# Designing a minibinder against a Bacillota nucleotide kinase

The binder covers a patch where the end of a β-strand meets a loop and a long helix. The helix offers mostly greasy side chains, while the strand and loop add a lysine, a serine, a cysteine and an acidic residue. The target is a nucleotide kinase from Bacillota, possibly one domain of it, and the binder is a helical minibinder of 79 residues. Every structure and every verdict on binding below was computed; nothing was measured.

Target sequence: MHIFLTGEIQVGKSTIVDKALALCQVTYAGFRTYFGPDRGSPNRRLYLAAASGEKVYQEENSVVHFSENSPPQVFTERFDGYGAELVRCAGNQAQLIVMDECGSLEREALVFQQEILAAIEGPVPILGVIKQASSGWTDRIRCHPKVKLVSVCRENRDALPHIIALYLQQCL

Starting binder sequence: MSLLEDFRRLIREARRRGLSYSEIFKLLLDFLREYRREYASRSGGGPFSDEENQAIREPLFEAFFELLDEDAREREARQ

A model of the two together, with the target as the first chain:
Amino acid sequence: MHIFLTGEIQVGKSTIVDKALALCQVTYAGFRTYFGPDRGSPNRRLYLAAASGEKVYQEENSVVHFSENSPPQVFTERFDGYGAELVRCAGNQAQLIVMDECGSLEREALVFQQEILAAIEGPVPILGVIKQASSGWTDRIRCHPKVKLVSVCRENRDALPHIIALYLQQCL
Amino acid sequence: MSLLEDFRRLIREARRRGLSYSEIFKLLLDFLREYRREYASRSGGGPFSDEENQAIREPLFEAFFELLDEDAREREARQ
Repeated sequence: MHIFLTGEIQVGKSTIVDKALALCQVTYAGFRTYFGPDRGSPNRRLYLAAASGEKVYQEENSVVHFSENSPPQVFTERFDGYGAELVRCAGNQAQLIVMDECGSLEREALVFQQEILAAIEGPVPILGVIKQASSGWTDRIRCHPKVKLVSVCRENRDALPHIIALYLQQCL
Repeated sequence: MSLLEDFRRLIREARRRGLSYSEIFKLLLDFLREYRREYASRSGGGPFSDEENQAIREPLFEAFFELLDEDAREREARQ
């Protein structure tokens, strides 16, 4: 069984993931997305990289370029290339797969989505995050019978890392 | 009187007492620990197998996730 977190922006979903991973003390793989040092800028970039290891801020792992005067530029080919490879390989590399965050920006990245859905059918447990304001392909995750969707709020967020760690550990 | 109903009862009582999610989860774990001890004492047996441990943990998580789901639906209804 897999756990996917959802909830309001700024509720601390990625912090819950980090704390749960620290408590699990297992090997993990998969992906994370994050902004770089320019996150306050209207021209900021979103990066995608391996869930474990140092954050990397290179052109090659930049998947979205925001701009003030136009819609975000989404590099679908980078989701389908590097992103899909991180997901495809994750189950063979680790005891747990991290997917932080799934959302609408990759809605055209069909290879990436296929690898995520294939991983959900697989035997390795997943700890993931779904952007609350997303729909379409992410509904296939939310409604999947192997997925336990957990809605994070201020009242439960401090309890969740321990609960999640114990739940996932029983799946190993 | 299933384990699932025991956990649901514990959750209802804990909510009436105003306990936090962390405190409720600890109560469920403590109940399960005592359940294992009582079973081992009565049967004269050793530790639970992995399958037996899985079977008794499933209703704990089911009851707790029900609590979270119910509270999430209530928050959405108030929005």

On the target, the strand supplies Lys148 to Ser151, the loop Cys153, Glu155 and Asn156, and the helix Ala159, His162, Ile163, Leu166, Tyr167 and Gln170. The binder met them with its helices 2 and 3. On helix 2, Tyr21 lay against Glu155 and Asn156, and Phe25 against Ile163 and Leu166. On helix 3, Phe61, Phe64 and Phe65 covered the target helix and Lys148 and Val150 of the strand. Arg57 hydrogen-bonded to Gln170, and Arg75 sat by Cys153.

## 1. Phe64 and Phe65

The first trial put alanine in place of Phe64 and glutamate in place of Phe65, both on the binder's helix 3. Carrying this pair, the binder was predicted to bind far worse than the incumbent, which stayed as it was. Phe64 had packed against the target's Ile163, and Phe65 against Lys148, Val150 and Tyr167. The variant gave no trustworthy complex, so its new contacts can't be read. A likely reason is that the pair removed two aromatic rings and put a charge on a largely greasy surface.

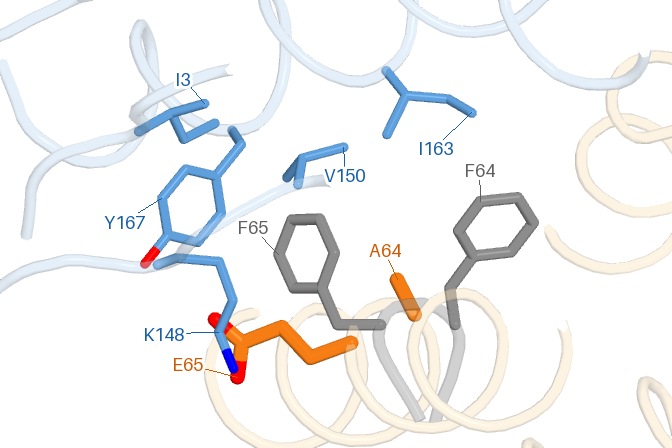
Glutamate in place of Phe65 and alanine in place of Phe64, laid onto the earlier design's pose near Ile3, Lys148, Val150, Ile163 and Tyr167 of the target; old side chains are gray, new ones orange and target residues blue. Throughout, dashed lines are the polar contacts of just the one model drawn; only those that persist from model to model count as bonds in the text.

## 2. Phe25 and Asp50

This trial put leucine in place of Phe25 on helix 2 and lysine in place of Asp50 on helix 3. Against the target, the two changes made for a better binder by prediction, and both were carried forward into a new incumbent. Phe25 had rested on Ile163 and Leu166; Leu25 rested on His162 and Ile163. The binder's Leu29 now covered Leu166, and Phe61 and Phe65 both reached Ile163. Asp50 had no steady partner, and Lys50 made only slight contact with Leu172. The smaller Leu25 may have let its neighbors settle closer, but the trial can't separate the two changes.

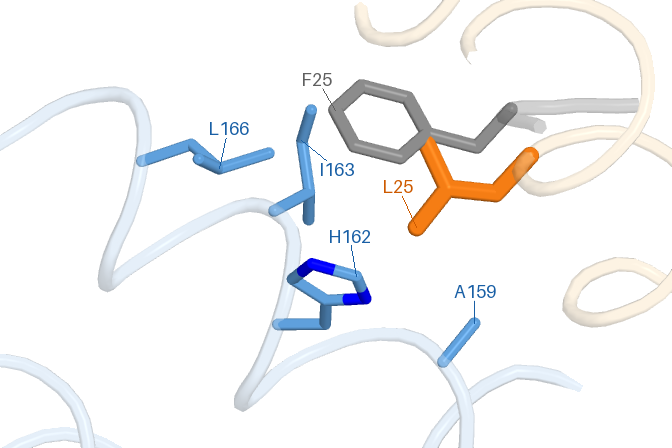
Leucine in place of Phe25, with Ala159, His162, Ile163 and Leu166 of the target.

## 3. Glu62 and Ala72

Next came glutamine in place of Glu62 and methionine in place of Ala72, both on helix 3. When they were introduced into the incumbent, predicted binding was weakened, and neither was kept. Residue 62 had no steady contact before or after. Ala72 had only grazed Ser151, whereas Met72 packed against Ser151 and Cys153. The binder's Arg75 gained a salt bridge with Glu155 but lost a hydrogen bond to Ser151. The tally of contacts doesn't explain the loss; the bulkier Met72 may have disturbed Arg75.

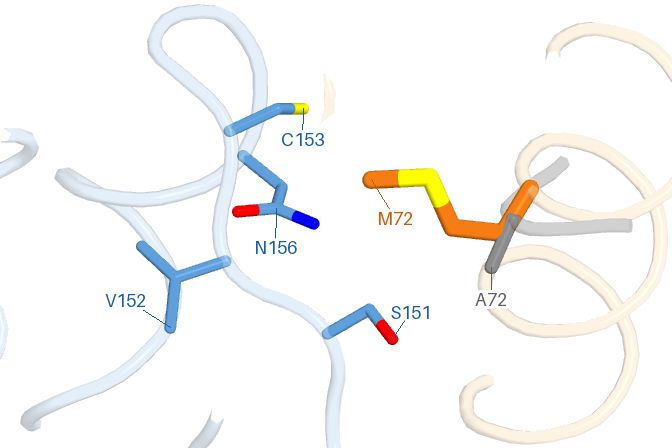
Methionine in place of Ala72, beside Ser151, Val152, Cys153 and Asn156 of the target.

## 4. Tyr21 and Leu60

Here phenylalanine took the place of Tyr21 on helix 2, and valine that of Leu60 on helix 3. The predicted affinity was about at parity, so the incumbent stood. Phe21 kept the packing of Tyr21 against Glu155 and Asn156. Leu60 had brushed Ile163, and Val60 had no steady contact. Elsewhere, Leu68 gained Leu160, while Leu25 lost His162 and Phe65 lost Ile163. The simplest inference is that the aromatic ring at 21 matters more than its hydroxyl.

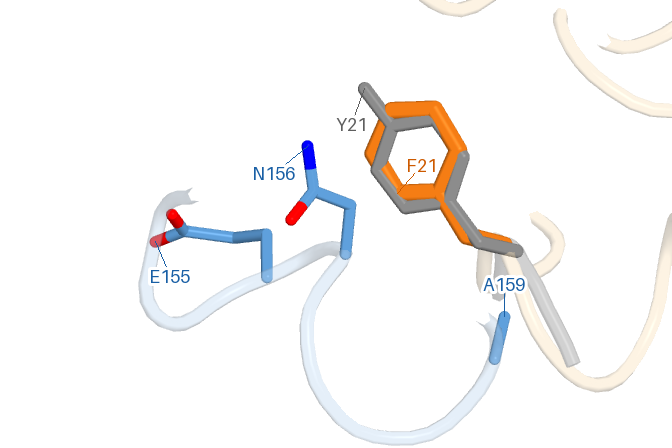
Phenylalanine in place of Tyr21, near Glu155, Asn156 and Ala159 of the target.

## 5. Tyr21 and Lys50

This trial combined glutamine in place of Tyr21 with phenylalanine in place of Lys50. Carrying both, the binder was expected to bind far worse than the incumbent, which was retained. Tyr21 had covered Glu155 and Asn156, and Lys50 had lightly touched Leu172. No reliable complex was predicted for the variant, so nothing can be said of its contacts. Glutamine has no ring to lay over the loop, which may be part of the reason, though Phe50 could share the blame.

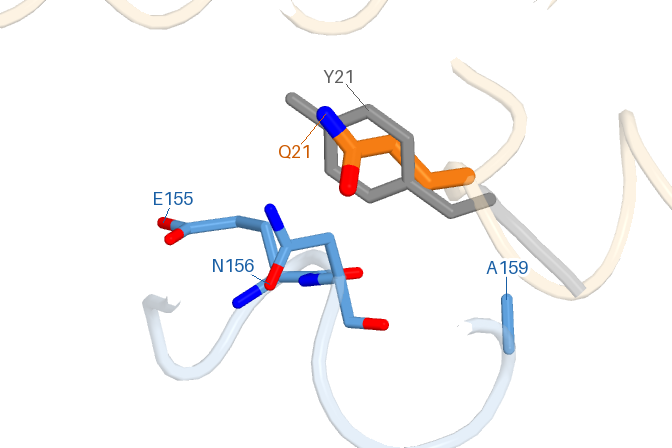
Glutamine in place of Tyr21, near Glu155, Asn156 and Ala159 of the target.

## 6. Leu29 and Leu68

Isoleucine replaced Leu29 on helix 2, and tyrosine replaced Leu68 on helix 3. Against the target, this made for a much worse binder in the predictions, and the incumbent was unchanged. Leu29 had packed against Leu166, and Leu68 against Asn156. Again the modelled complex was too uncertain to interpret. Tyr68 is larger and more polar than leucine and may not have fitted, but the trial doesn't isolate it from Ile29.

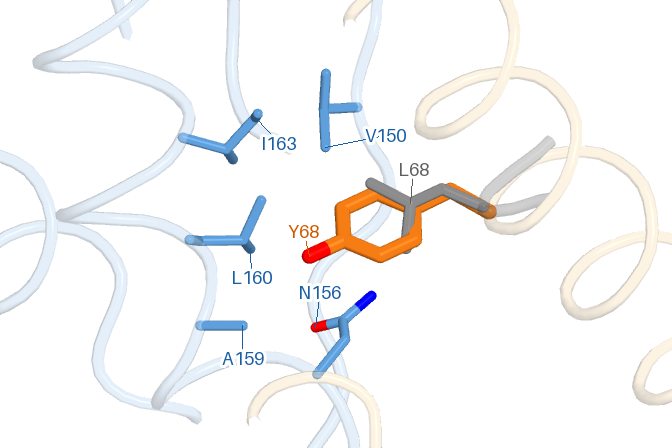
Tyrosine in place of Leu68, among Val150, Asn156, Ala159, Leu160 and Ile163 of the target.

## 7. Leu25 and Ala72

The changes were isoleucine in place of Leu25 and glycine in place of Ala72. Introduced into the incumbent, they weakened predicted binding, and neither was adopted. Leu25 had packed against His162 and Ile163; Ile25 only skimmed Leu166. Gly72 touched Ser151, Cys153 and Asn156 lightly. The whole binder shifted: Tyr21 gained Ala159 and Glu58 gained Tyr167, but Asp69 lost its salt bridge with Lys148 and Arg75 its hydrogen bond to Ser151. Losing those polar ties probably cost more than the new contacts repaid, whichever change caused the shift.

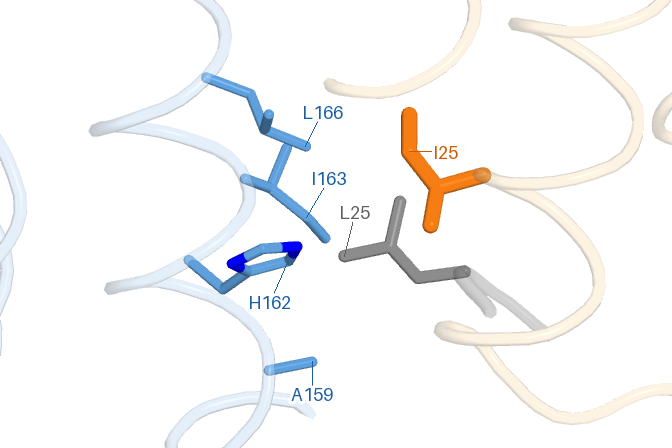
Isoleucine in place of Leu25, with Ala159, His162, Ile163 and Leu166 of the target.

## 8. Lys50 and Leu68

Arginine stood in place of Lys50, and phenylalanine in place of Leu68. The prediction was a large loss of affinity, and the incumbent stayed. On paper the contacts had grown. Arg50 hydrogen-bonded to the backbone of Leu172, and Phe68 kept Asn156 while adding Leu160 and Ile163. Against that, Phe65 no longer packed against Ile163. Phe68 may have crowded Phe65 away from that residue, though this hardly accounts for so large a drop.

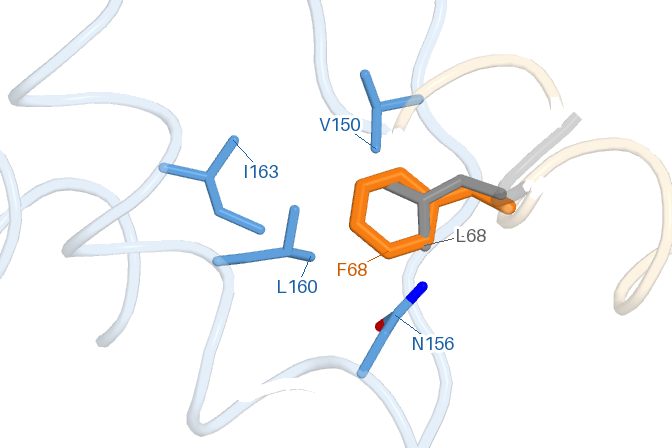
Phenylalanine in place of Leu68, with Val150, Asn156, Leu160 and Ile163 of the target.

## 9. Gln54 and Leu68

Serine replaced Gln54 on helix 3, and asparagine replaced Leu68. Carrying them, the binder was predicted to bind far worse than the incumbent, which was kept. Gln54 had lightly touched Gln170, and Ser54 had no steady contact. Asn68 left Asn156 for Val150 and Ser151, hydrogen-bonding to the backbone of Ser151. The binder moved, and Tyr21 gained a hydrogen bond to Asn156. In exchange, Leu25 lost His162, Leu29 lost Leu166 and Phe65 lost Ile163. The new polar contacts probably didn't make up for the greasy ones given up.

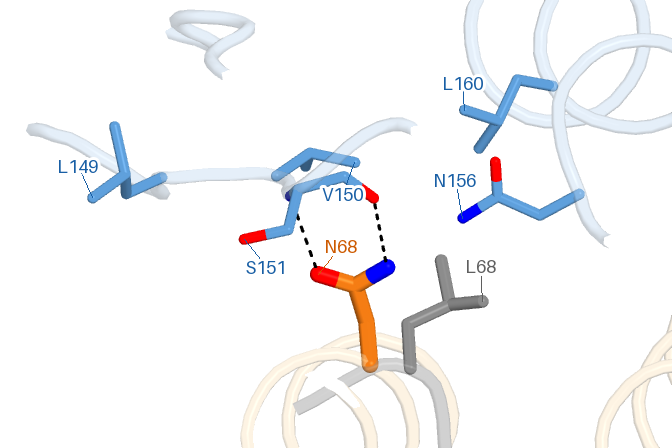
Asparagine in place of Leu68, near Leu149, Val150, Ser151, Asn156 and Leu160 of the target.

## 10. Glu58 and Phe64

Aspartate took the place of Glu58, and tyrosine that of Phe64, both on helix 3. Against the target, the result was an essentially unchanged binder by prediction, and the incumbent was not replaced. Glu58 had hydrogen-bonded to Gln170, while the shorter Asp58 only grazed it. Tyr64 packed against Ile163 just as Phe64 had. The ring at 64 appears to tolerate an added hydroxyl, and the bond from Glu58 seems to count for little.

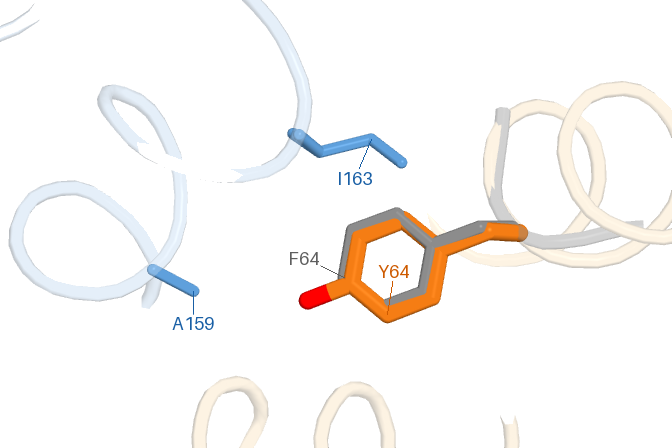
Tyrosine in place of Phe64, with Ala159 and Ile163 of the target.

## 11. Arg75 and Gln79

Asparagine replaced Arg75 near the end of helix 3, and glutamate replaced Gln79 in the tail. With these in the incumbent, binding was predicted to be severely weakened, and neither was carried forward. Arg75 had hydrogen-bonded to Ser151, both to its backbone and to its side chain, and had packed against Cys153. Asn75 held none of this. Residue 79 had no steady contact in either form. Asparagine is shorter and uncharged, so the lost reach of Arg75 is the likelier cause.

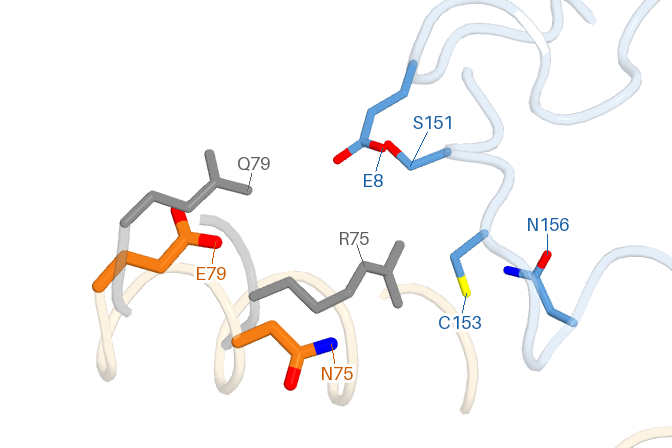
Asparagine in place of Arg75 and glutamate in place of Gln79, near Glu8, Ser151, Cys153 and Asn156 of the target.

## 12. Ile56 and Phe61

Valine stood in place of Ile56, and isoleucine in place of Phe61, both on helix 3. The predicted affinity showed a gain, and both changes passed into a new incumbent. Residue 56 had no steady contact with the target before or after. Ile61 packed against the same four residues as Phe61: Ile163, Leu166, Tyr167 and Gln170. Leu29 lost its packing against Leu166. The contacts don't explain the improvement, though they show that a smaller greasy side chain can cover this ground.

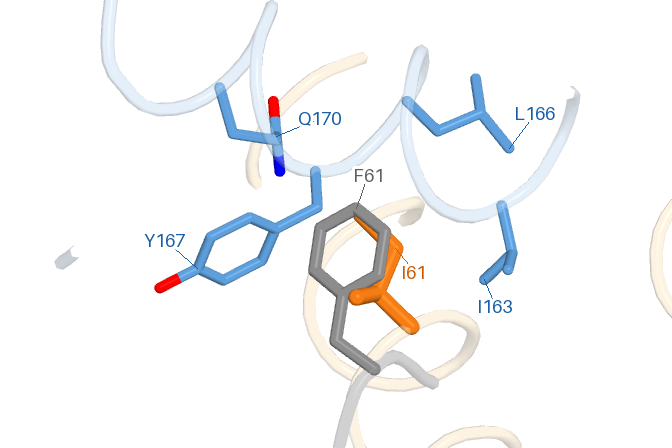
Isoleucine in place of Phe61, with Ile163, Leu166, Tyr167 and Gln170 of the target.

## 13. Tyr21 and Glu58

Histidine replaced Tyr21, and phenylalanine replaced Glu58. Carrying this pair, the binder was predicted to bind worse than the incumbent, which remained in place. His21 still packed against Glu155 and Asn156 and added a hydrogen bond to the backbone of Glu155. Phe58 only brushed Gln170, as Glu58 had. Meanwhile Ile61 lost Ile163 and Phe65 lost Tyr167. That loss of greasy packing on the target helix may outweigh the new hydrogen bond; which change caused it is unclear.

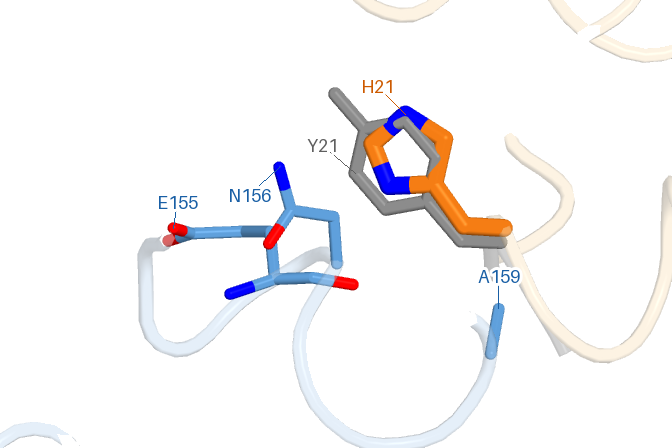
Histidine in place of Tyr21, near Glu155, Asn156 and Ala159 of the target.

## 14. Tyr21 and Asp69

Glutamine replaced Tyr21 again, now with phenylalanine in place of Asp69 on helix 3. Against the target, this made for a far worse binder by prediction, and the incumbent held. Tyr21 had packed against Glu155 and Asn156, and Asp69 had formed a salt bridge with Lys148. The variant's complex was not predicted with confidence. The pair removed both an aromatic ring and a negative charge facing a lysine, and either loss could plausibly hurt.

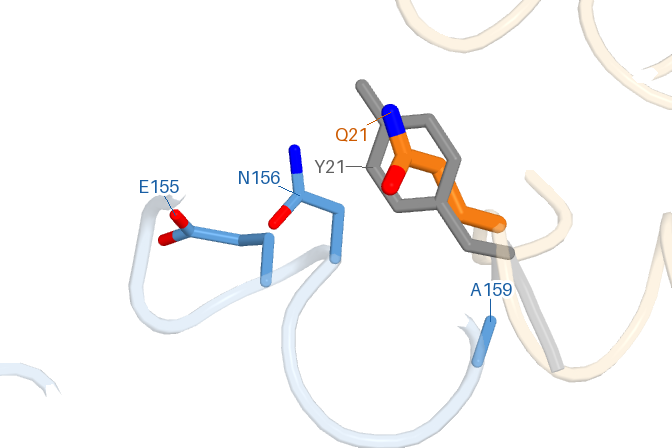
Glutamine in place of Tyr21, laid onto the earlier design's pose near Glu155, Asn156 and Ala159 of the target.

## 15. Ile61 and Phe65

Alanine replaced Ile61, and leucine replaced Phe65. In the incumbent, the two left predicted binding much weaker, and neither was kept. Ala61 held Leu166 and Tyr167 but lost Ile163 and Gln170. Leu65 held Ile163 and Tyr167 but lost Lys148 and Val150. Arg75 also lost its hydrogen bonds to Ser151. Both new side chains are smaller, and they probably left the greasy surface poorly covered.

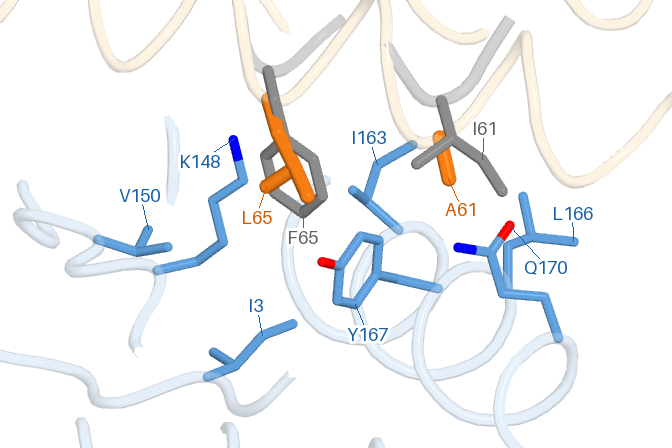
Leucine in place of Phe65 and alanine in place of Ile61, with Ile3, Lys148, Val150, Ile163, Leu166, Tyr167 and Gln170 of the target.

## The final design

The best design overall was the incumbent from trial 12, predicted to bind better than the start. It carries Leu25, Lys50, Val56 and Ile61.

Final binder sequence: MSLLEDFRRLIREARRRGLSYSEILKLLLDFLREYRREYASRSGGGPFSKEENQAVREPLIEAFFELLDEDAREREARQ

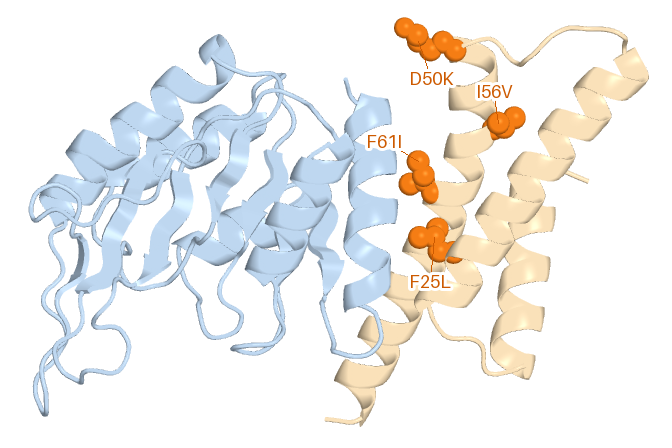
The whole final complex, with the target pale blue, the binder pale orange and the side chains that differ from the start shown as orange spheres.

## What this target wants from a binder

The predictions favor a greasy face on the binder's helices 2 and 3, set against Ile163, Leu166 and Tyr167 of the target helix. Leucine at 25 and isoleucine at 61 suit it, although each arrived with a partner change. Position 64 accepts phenylalanine or tyrosine. Position 65 is best left as phenylalanine, which also reaches Lys148 and Val150; glutamate and leucine there both came with large predicted losses, each time alongside a second change.

Over the loop, position 21 wants an aromatic ring. Phenylalanine served about as well as tyrosine, histidine came with a loss, and glutamine with a large one in both its trials. At 68, leucine is the safe choice: tyrosine, phenylalanine and asparagine all appeared in much weaker variants, though never alone.

At the polar edge, the predictions favor arginine at 75 for Ser151 and aspartate at 69 for Lys148, the latter on thinner evidence. Alanine at 72 is best left alone, since methionine and glycine both accompanied losses.

What to avoid is trading greasy cover for polar contacts, or judging a change by its contact count, since several variants gained contacts and were still predicted to bind worse.